# Fitting an antibody to a cyanobacterial restriction endonuclease domain

This site asks a binder to cover exposed hydrophobic side chains while satisfying the charged and amide groups scattered among them. Burying the greasy surface pays, but stripping water from a polar group costs energy unless a new partner takes its place.

The target is a restriction endonuclease domain-containing protein from unclassified Cyanobacteriota, and the binder is an antibody Fv. All structures and binding changes here are computed predictions, not measurements.

Target sequence: MIPENLLNQAARWGFRYEVDKCGMTSIYSNNPDDRWKLELVSDRWILKINEIPQINFVSTEALQFLERQWLQNKTNNSGETDTE

Starting Fv: VH: QVQLVQSGAEVKKPGASVKVSCKASGYISDDSTLSWVRQAPGQGIEWMGWIIEYLVAANYAQKVQGRVTMTTDRSTSTAYMDLRSLRSDDTAVYYCAREIYEEDDDDDSVHRVDVWGQGTTVTVSS VL: DVVMTQSPLSLPVTLGQPASISCRSSQSLYLGGYAVLLNWFQQRPGQSPRRLIYKNSNRDSGVPDRFSGSGSGTDFTLKISRVEAEDVGFYYCMQDVFSRRTFGGGTKVEIK

Computed backbone of the complex, before any changes:
């Protein structure tokens, strides 16, 4: 399945993605200190941390993960006094 | 060698909550997956959920969605499973489990080690 | 969720003889270059579960070589080449191809 809608939303949130020579799609954090990536294999997004596979998301779960990471990055960037 | 040590047995009434702890006795990185499962008396194993501390990420089995919260406390190397609105069919032994990854210097392969807690019996009765 | 169906539910075996346990999934457990994400667990009486096999055919550390896993697509098998008394207990398959993992219903192995 072509994940164009997911990739477009990831790009709007500021994540970057790559498609390698073999057609392999990966989504990376725009924060260089992050150790995760999402790698598309067939119809699952594999969450890898330090290149070790951890969780296999379906597309909706991958979007939820990206949204949470985007919100967390926004909170950290916009102010530390805004919590609770 | 990492060991997972769980809190002691609990007896609860329907409608109450229980919080089971799972403490690691050695170093655990914040990026490995911790899972919780349970086993009712005379029954098979049922997966309840996983959590990854680094990402503040968790997912729960649909049967317990809305009633369970899984958390971690890095300072004490302890994970928690909080199950609310208990029913009699929540009576089970609850286990935590982790995968720990090791690398060989001469090999690109990642060696996996499976570690389980000893189990925590939770009994829900009126 | 993926439904995992094990057979038989009960498997009486003679010591020294082979045993075979089947597991069928409601969906393919193949995930591209990661092979087949099917695991097997053993639970001896009164003990915590123990993983025997990961990724369909890889034995976990300390698992005797009389245990082997095989299969593809939706049909998987755990084999014990020569059953020993310590192999008594329950055996479960589990799929790890989705984030919501599911176990099979279990197979009881007992000595005749």
């Amino acid at each position: 399945m072509i994940p164009e809608n997911l990739l477009n939303q990831a790009a709007r949130w500021g994540f970057r993605y790559e498609v390698d020579k073999c057609g392999m799609t990966s989504i990376y954090s725009n924060n260089p200190d992050d150790r995760w990536k999402l790698e598309l294999v067939s119809d699952r997004w594999i969450l890898k941390i330090n290149e070790i596979p951890q969780i296999n998301f379906v597309s909706t779960e991958a979007l939820q993960f990206l949204e949470r990471q985007w919100l967390q990055n926004k909170t950290n960037n916009s102010g530390e006094t805004d919590t609770e | 060698q990492v060991q997972l040590v769980q809190s002691g047995a609990e007896v609860k009434k329907p409608g109450a909550s229980v919080k089971v702890s799972c403490k690691a006795s050695g170093y655990i990185s914040d990026d490995s997956t911790l899972s919780w499962v349970r086993q009712a008396p005379g029954q098979g194993i049922e997966w309840m959920g996983w959590i990854i501390e680094y990402l503040v990420a968790a997912n729960y089995a649909q049967k317990v969605q809305g009633r369970v919260t899984m958390t971690t406390d890095r300072s004490t190397s302890t994970a928690y499973m909080d199950l609310r609105s208990l029913r009699s069919d929540d009576t089970a032994v609850y286990y935590c489990a982790r995968e720990i990854y090791e690398e060989d210097d001469d090999d690109d392969s990642v060696h996996r080690v499976d570690v389980w807690g000893q189990g925590t019996t939770v009994t829900v009765s009126s | 969720d993926v439904v995992m169906t094990q057979s038989p539910l009960s498997l009486p075996v003679t010591l020294g003889q082979p045993a075979s346990i089947s597991c069928r999934s409601s969906q393919s457990l193949y995930l591209g270059g990661y092979a087949v994400l099917l695991n097997w667990f053993q639970q001896r009486p009164g003990q915590s579960p123990r993983r025997l096999i990961y990724k369909n055919s890889n034995r976990d550390s300390g698992v005797p070589d009389r245990f082997s896993g095989s299969g593809s697509g939706t049909d998987f098998t755990l084999k014990i080449s020569r059953v020993e008394a310590e192999d008594v207990g329950f055996y479960y398959c589990m799929q790890d191809v989705f984030s919501r993992r599911t176990f099979g219903g279990g197979t009881k192995v007992e000595i005749k």

Binder residues are marked heavy or light, and unmarked residues belong to the target. Numbering runs sequentially along each chain and follows no antibody scheme. Each mutant is made from the running best and compared with it.

## Light L31I

The L31I mutant's predicted affinity is about the same as that of the running best. Light Leu31, in CDR-L1, lies against Val41, Arg44 and Ile46. Isoleucine keeps Val41 and Arg44 but loses Ile46, so a similar aliphatic group seems to cover this patch well enough. Leucine stays.

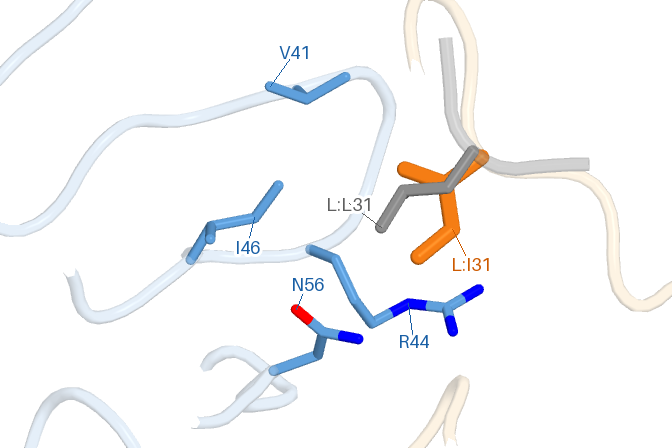
Light L31I beside Val41, Arg44, Ile46 and Asn56, with the old side chain gray, the new one orange and target residues blue. These views use one predicted model apiece and draw its polar contacts as dashes; the text follows the consensus of the predictions, so the two can differ.

## Heavy Y54W

If tested, Y54W is expected to come out far behind the running best. Heavy Tyr54, in CDR-H2, hydrogen-bonds to Asp34 and the Arg35 backbone while resting on Arg35, Trp36 and Ile49. The tryptophan mutant cannot be placed reliably, so its contacts are unknown. Plausibly, a larger ring with no hydroxyl cannot reproduce that mix of polar pairing and close fit.

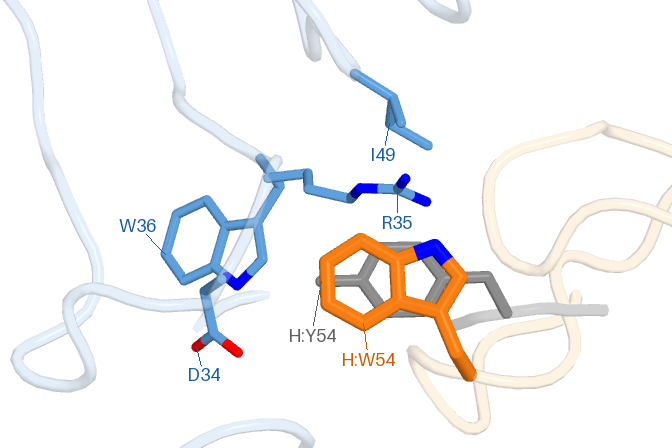
Heavy Y54W with Asp34, Arg35, Trp36 and Ile49.

## Light S99Y

Once S99Y is made, the binder is predicted to grip far more loosely than the running best. Light Ser99, in CDR-L3, pairs backbone to backbone with Asn56 and hydrogen-bonds to Glu61. No trustworthy binding arrangement emerges for tyrosine. Its ring may be too large for a spot where the main chains come so close.

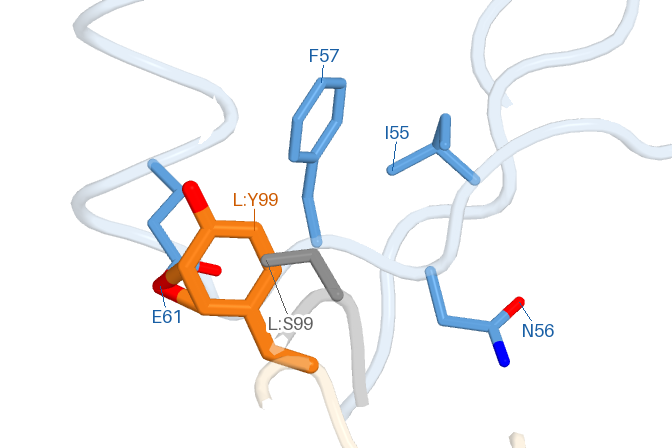
Light S99Y with Ile55, Asn56, Phe57 and Glu61.

## Light V36A

The modelled affinity of V36A is higher, and this mutant becomes the running best. Neither valine nor alanine at this CDR-L1 position keeps a lasting contact with the target. Nearby, light Tyr34 loses its hydrogen bonds to Glu39 and Lys48 and its packing against Val41. The contacts don't explain the gain, though a smaller side chain might let the loop settle more comfortably.

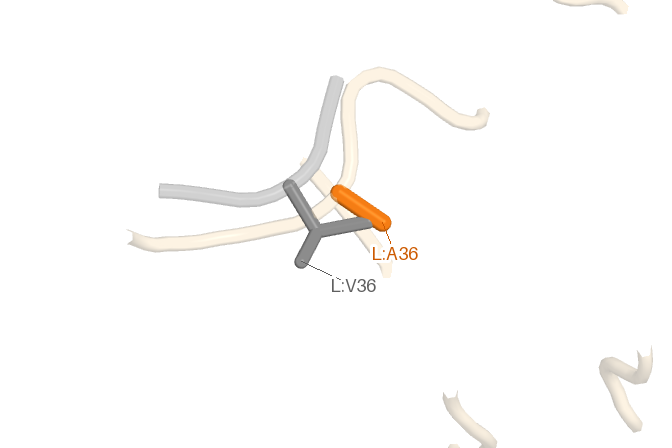
Light V36A, with no target residue near enough to draw.

## Light F98P

F98P is predicted to fall behind the running best. Light Phe98, in CDR-L3, leans on Arg44 and Val58, whereas proline only grazes Arg44 and Asn56. Light Tyr34 regains Val41, but light Val97 loses its backbone hydrogen bond to Arg44. Proline restricts the main chain, which may pull its neighbour out of bonding position.

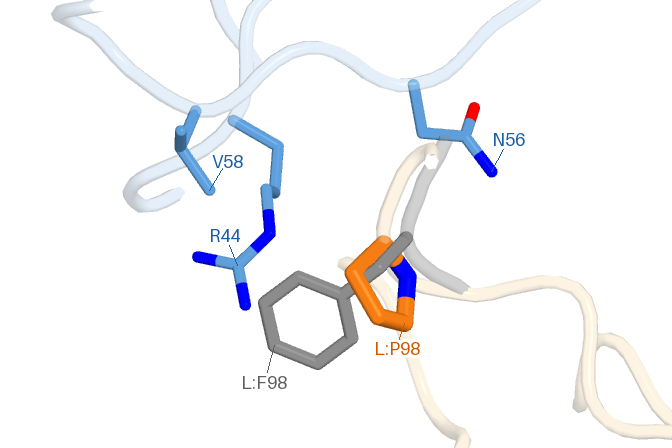
Light F98P with Arg44, Asn56 and Val58.

## Heavy V110L

With V110L, the computed grip is about as tight as that of the running best. Heavy Val110, in CDR-H3, has no persistent target contact, and the longer leucine just brushes Pro53. That probably buries too little surface to matter, and valine stays.

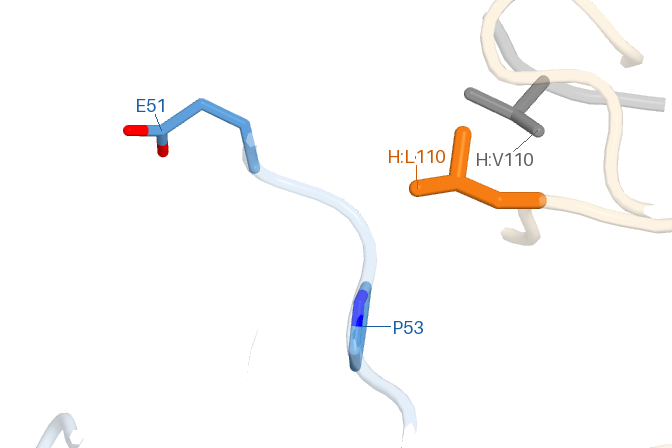
Heavy V110L near Glu51 and Pro53.

## Light S99I

The S99I mutant's predicted affinity is lower than that of the running best. Isoleucine packs against Phe57 and Glu61 but gives up serine's backbone pairing with Asn56. Although light Tyr34 regains Val41, heavy Trp50 loses Phe57, and the hydrogen bonds from heavy Asn59 to Glu61 and from the heavy Val56 backbone to Arg68 disappear. Taken with the tyrosine swap, this suggests that bulk here disturbs how the Fv sits.

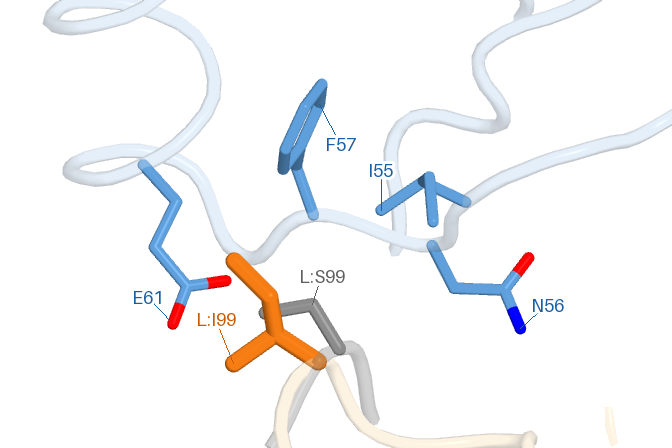
Light S99I with Ile55, Asn56, Phe57 and Glu61.

## Heavy Y101F

In a test, Y101F is expected to come out level with the running best. Either ring at this CDR-H3 position rests on Ile52, so the hydroxyl appears dispensable. The heavy Val56 backbone loses its bond to Arg68 without an evident net cost. Tyrosine stays.

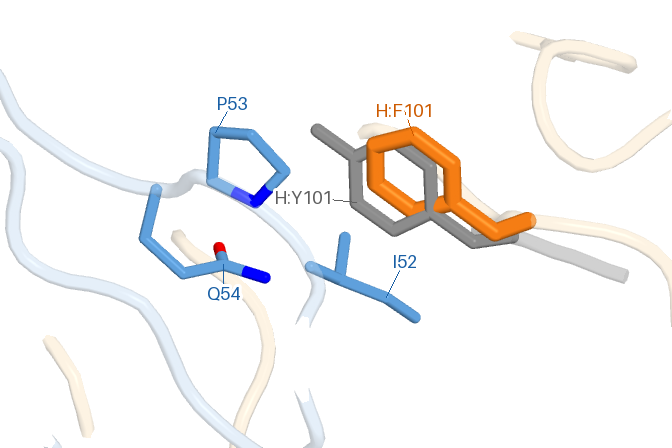
Heavy Y101F with Ile52, Pro53 and Gln54.

## Light F98T

After F98T, the binder is predicted to hold on about as tightly as the running best, and the swap is not kept. Threonine trades the ring's packing on Arg44 and Val58 for glancing contact with Arg44 and Asn56. Heavy Arg112 gains a hydrogen bond to the Pro53 backbone, while heavy Thr33 loses its backbone bond to Gln54. Since the ring can go, proline's penalty more likely comes from its effect on the main chain.

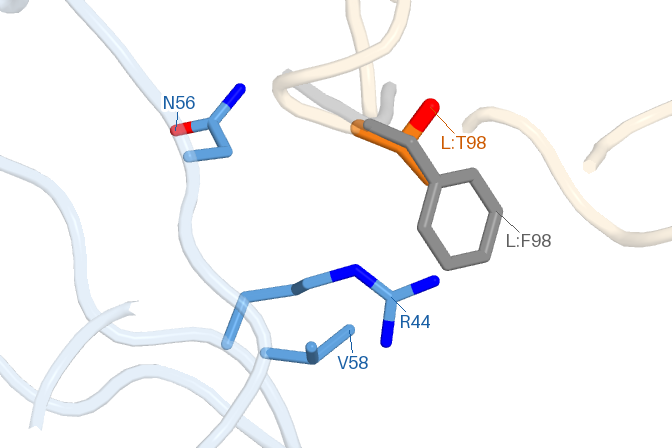
Light F98T with Arg44, Asn56 and Val58.

## Heavy A57L

Computed affinity rises with A57L, which joins light V36A in the running best. Heavy Ala57, in CDR-H2, scarcely reaches Phe65 and Arg68 on the target's helix, while leucine packs against both. Its longer side chain probably helps by covering the aromatic ring and the arginine's aliphatic stem. The backbone hydrogen bond of heavy Leu55 also switches from Gln69 to Arg68, and heavy Asn59 loses its bond to Glu61.

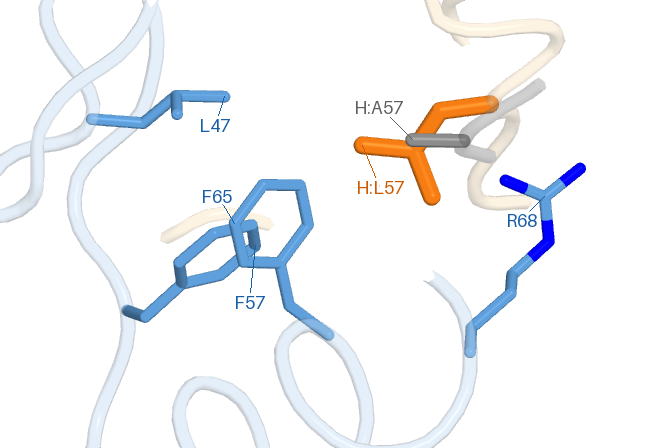
Heavy A57L with Leu47, Phe57, Phe65 and Arg68.

## Heavy R112Y

R112Y is predicted to finish level with the running best. Heavy Arg112, in CDR-H3, only skims Pro53, and tyrosine finds no stable partner. Light Val97 picks up a backbone hydrogen bond to Asn56 without a net benefit. The position looks peripheral, and arginine stays.

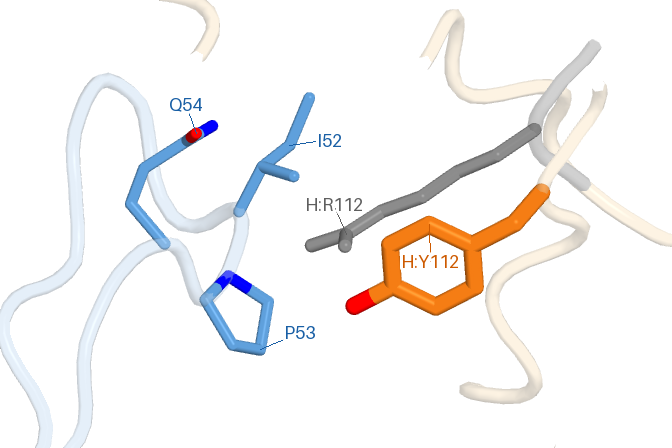
Heavy R112Y near Ile52, Pro53 and Gln54.

## Heavy I52V

Once I52V is made, the modelled grip is looser than that of the running best. Heavy Ile52, in CDR-H2, sits against Ile49. Valine, a carbon shorter, makes only faint contact with Ile49 and Ile55. Light Ser99 regains its hydrogen bond to Glu61, but that apparently cannot make up for the slacker hydrophobic fit.

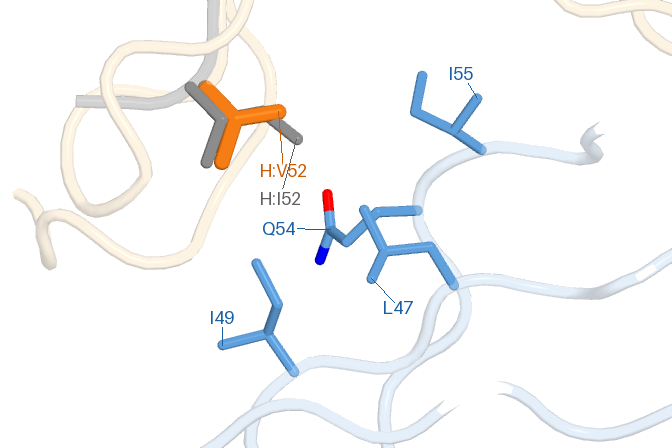
Heavy I52V with Leu47, Ile49, Gln54 and Ile55.

## Heavy T33R

The T33R mutant's expected affinity is lower than that of the running best. Heavy Thr33, in CDR-H1, hydrogen-bonds to Gln54 through both backbone and side chain. Arginine still bonds to Gln54, including that residue's main chain, but no longer uses its own backbone.

The surroundings shift too. Heavy Ile52 gains contact with Gln54, heavy Leu57 reaches Ile55, and heavy His111 bonds to the Pro53 backbone. Meanwhile heavy Leu55 leaves Leu47, heavy Leu57 leaves Arg68, and light Asp96 loses its backbone bond to Asn56. Making room for the long arginine seems to cost more than the new contacts return.

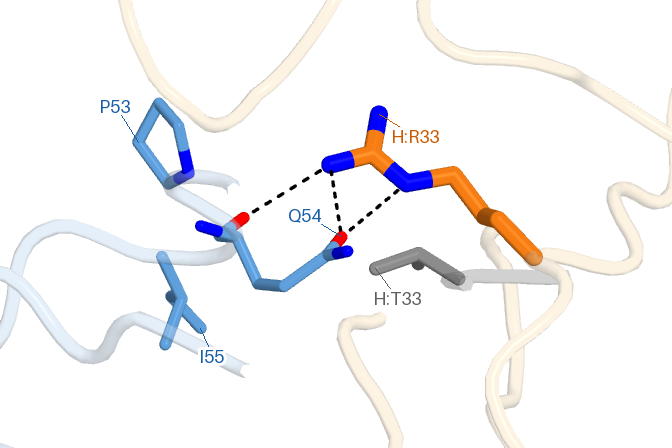
Heavy T33R with Pro53, Gln54 and Ile55.

## Light F98T with heavy Leu57 present

On this background, F98T is again predicted to come out level with the running best. Packing against Arg44 and Val58 gives way to a slight touch on Arg44 and Asn56, now with no changes elsewhere. This strengthens the inference that the ring is optional, though phenylalanine stays.

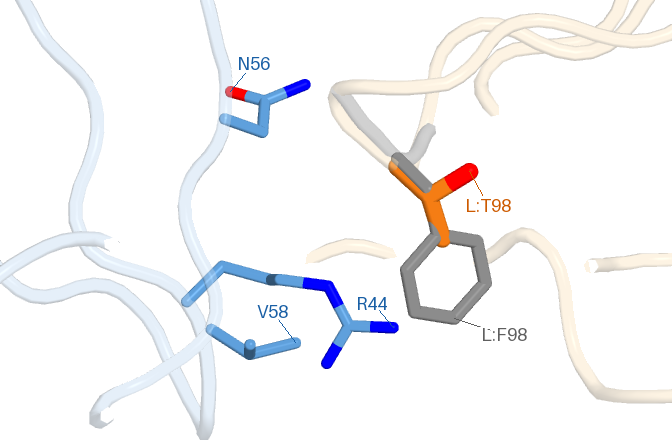
Light F98T beside Arg44, Asn56 and Val58.

## Heavy L55I

With L55I, the binder is expected to grip much more loosely than the running best. Heavy Leu55, in CDR-H2, nestles among Leu47, Ile49 and Phe65, bridging strand and helix, and its backbone bonds to Arg68. Isoleucine keeps only Phe65. Heavy Val56 also loses its backbone bond to Arg68, and heavy Leu57 moves from Phe65 to Phe57. The isomers are the same size, so the likely trouble is shape, with isoleucine branching closer to the backbone.

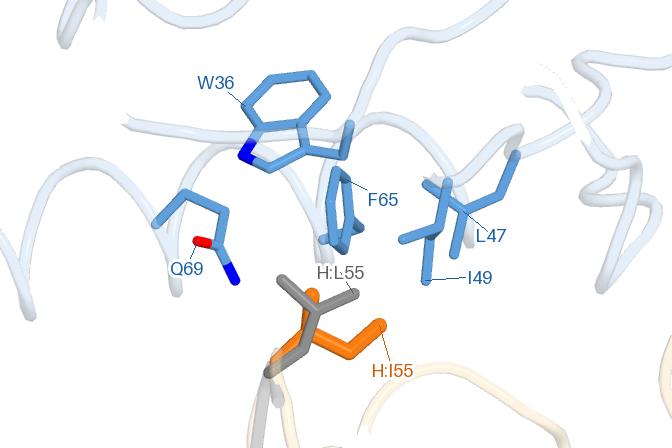
Heavy L55I with Trp36, Leu47, Ile49, Phe65 and Gln69.

## Light Y34T

The predicted affinity of Y34T roughly matches that of the running best. Light Tyr34, in CDR-L1, now rests only on Val41, and the shorter threonine makes no lasting contact. Light Val97 gains a backbone bond to Asn56. Either the ring contributes little or that bond offsets its loss, and tyrosine stays.

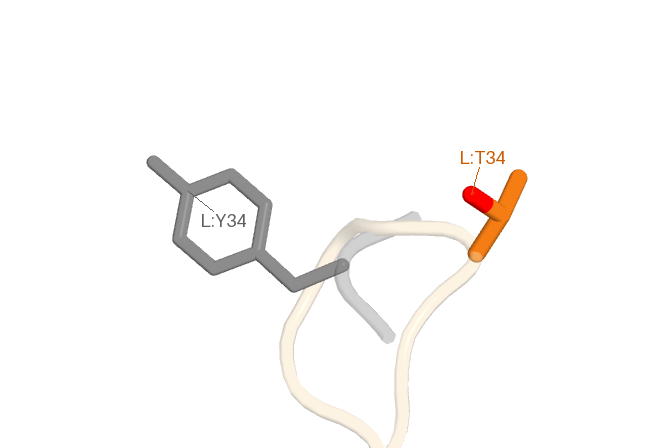
Light Y34T, with the old binder laid onto the new pose and no target residue near enough to draw.

## Heavy L55P

If tested, L55P is expected to land far behind the running best. Proline still meets Ile49 and Phe65 but loses leucine's contact with Leu47 and its backbone bond to Arg68. The backbone bonds from heavy Val56 to Arg68 and heavy Thr33 to Gln54 go too. Heavy Ile52 slides from Ile49 to Ile55, and new packing of heavy Tyr54 on Asp34 and heavy Leu57 on Phe57 does not compensate. Both swaps here lose Leu47 and the Arg68 bonds, suggesting that leucine supplies reach and also supports the loop's shape.

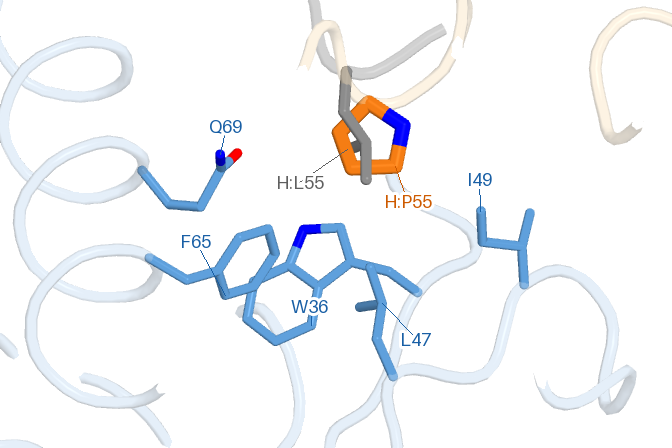
Heavy L55P with Trp36, Leu47, Ile49, Phe65 and Gln69.

## The resulting design

The overall best carries light V36A and heavy A57L. It is predicted to bind far better than the starting Fv, with moderate confidence in the modelled interface.

Final Fv: VH: QVQLVQSGAEVKKPGASVKVSCKASGYISDDSTLSWVRQAPGQGIEWMGWIIEYLVLANYAQKVQGRVTMTTDRSTSTAYMDLRSLRSDDTAVYYCAREIYEEDDDDDSVHRVDVWGQGTTVTVSS VL: DVVMTQSPLSLPVTLGQPASISCRSSQSLYLGGYAALLNWFQQRPGQSPRRLIYKNSNRDSGVPDRFSGSGSGTDFTLKISRVEAEDVGFYYCMQDVFSRRTFGGGTKVEIK

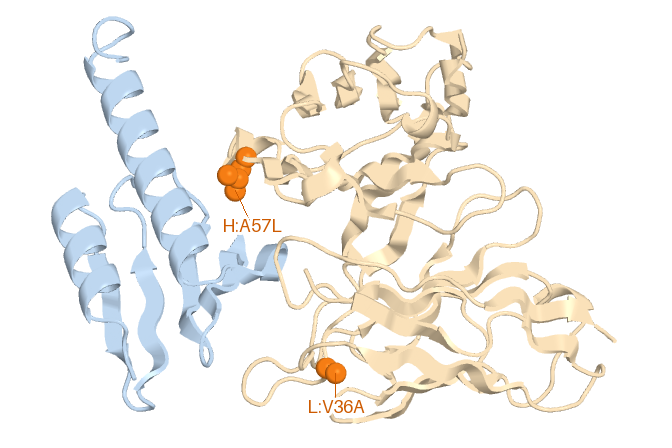
The whole final complex, with the target pale blue, the binder pale orange and the side chains that differ from the start as orange spheres.

## What this target wants

The predictions favor a closely fitted CDR-H2 over Leu47, Ile49 and Phe65. That means isoleucine at heavy 52, leucine at heavy 55, and leucine at heavy 57 to reach Phe65 and Arg68. Tyrosine at heavy 54 suits the border between this hydrophobic patch and Asp34 and Arg35.

Along the strand carrying Gln54 and Asn56, they favor small polar residues that preserve backbone hydrogen bonds, namely heavy Thr33 and light Ser99. Alanine is preferred to valine at light 36, apparently for indirect reasons. Light 31 and 34 and heavy 101, 110 and 112 tolerate the swaps tried, and light 98 accepts threonine.

The predictions argue against bulk at heavy 33 or light 99, tryptophan at heavy 54, a shorter side chain at heavy 52, and proline at heavy 55 or light 98. At heavy 55 even isoleucine is best avoided, because the site appears to select for shape as well as hydrophobicity.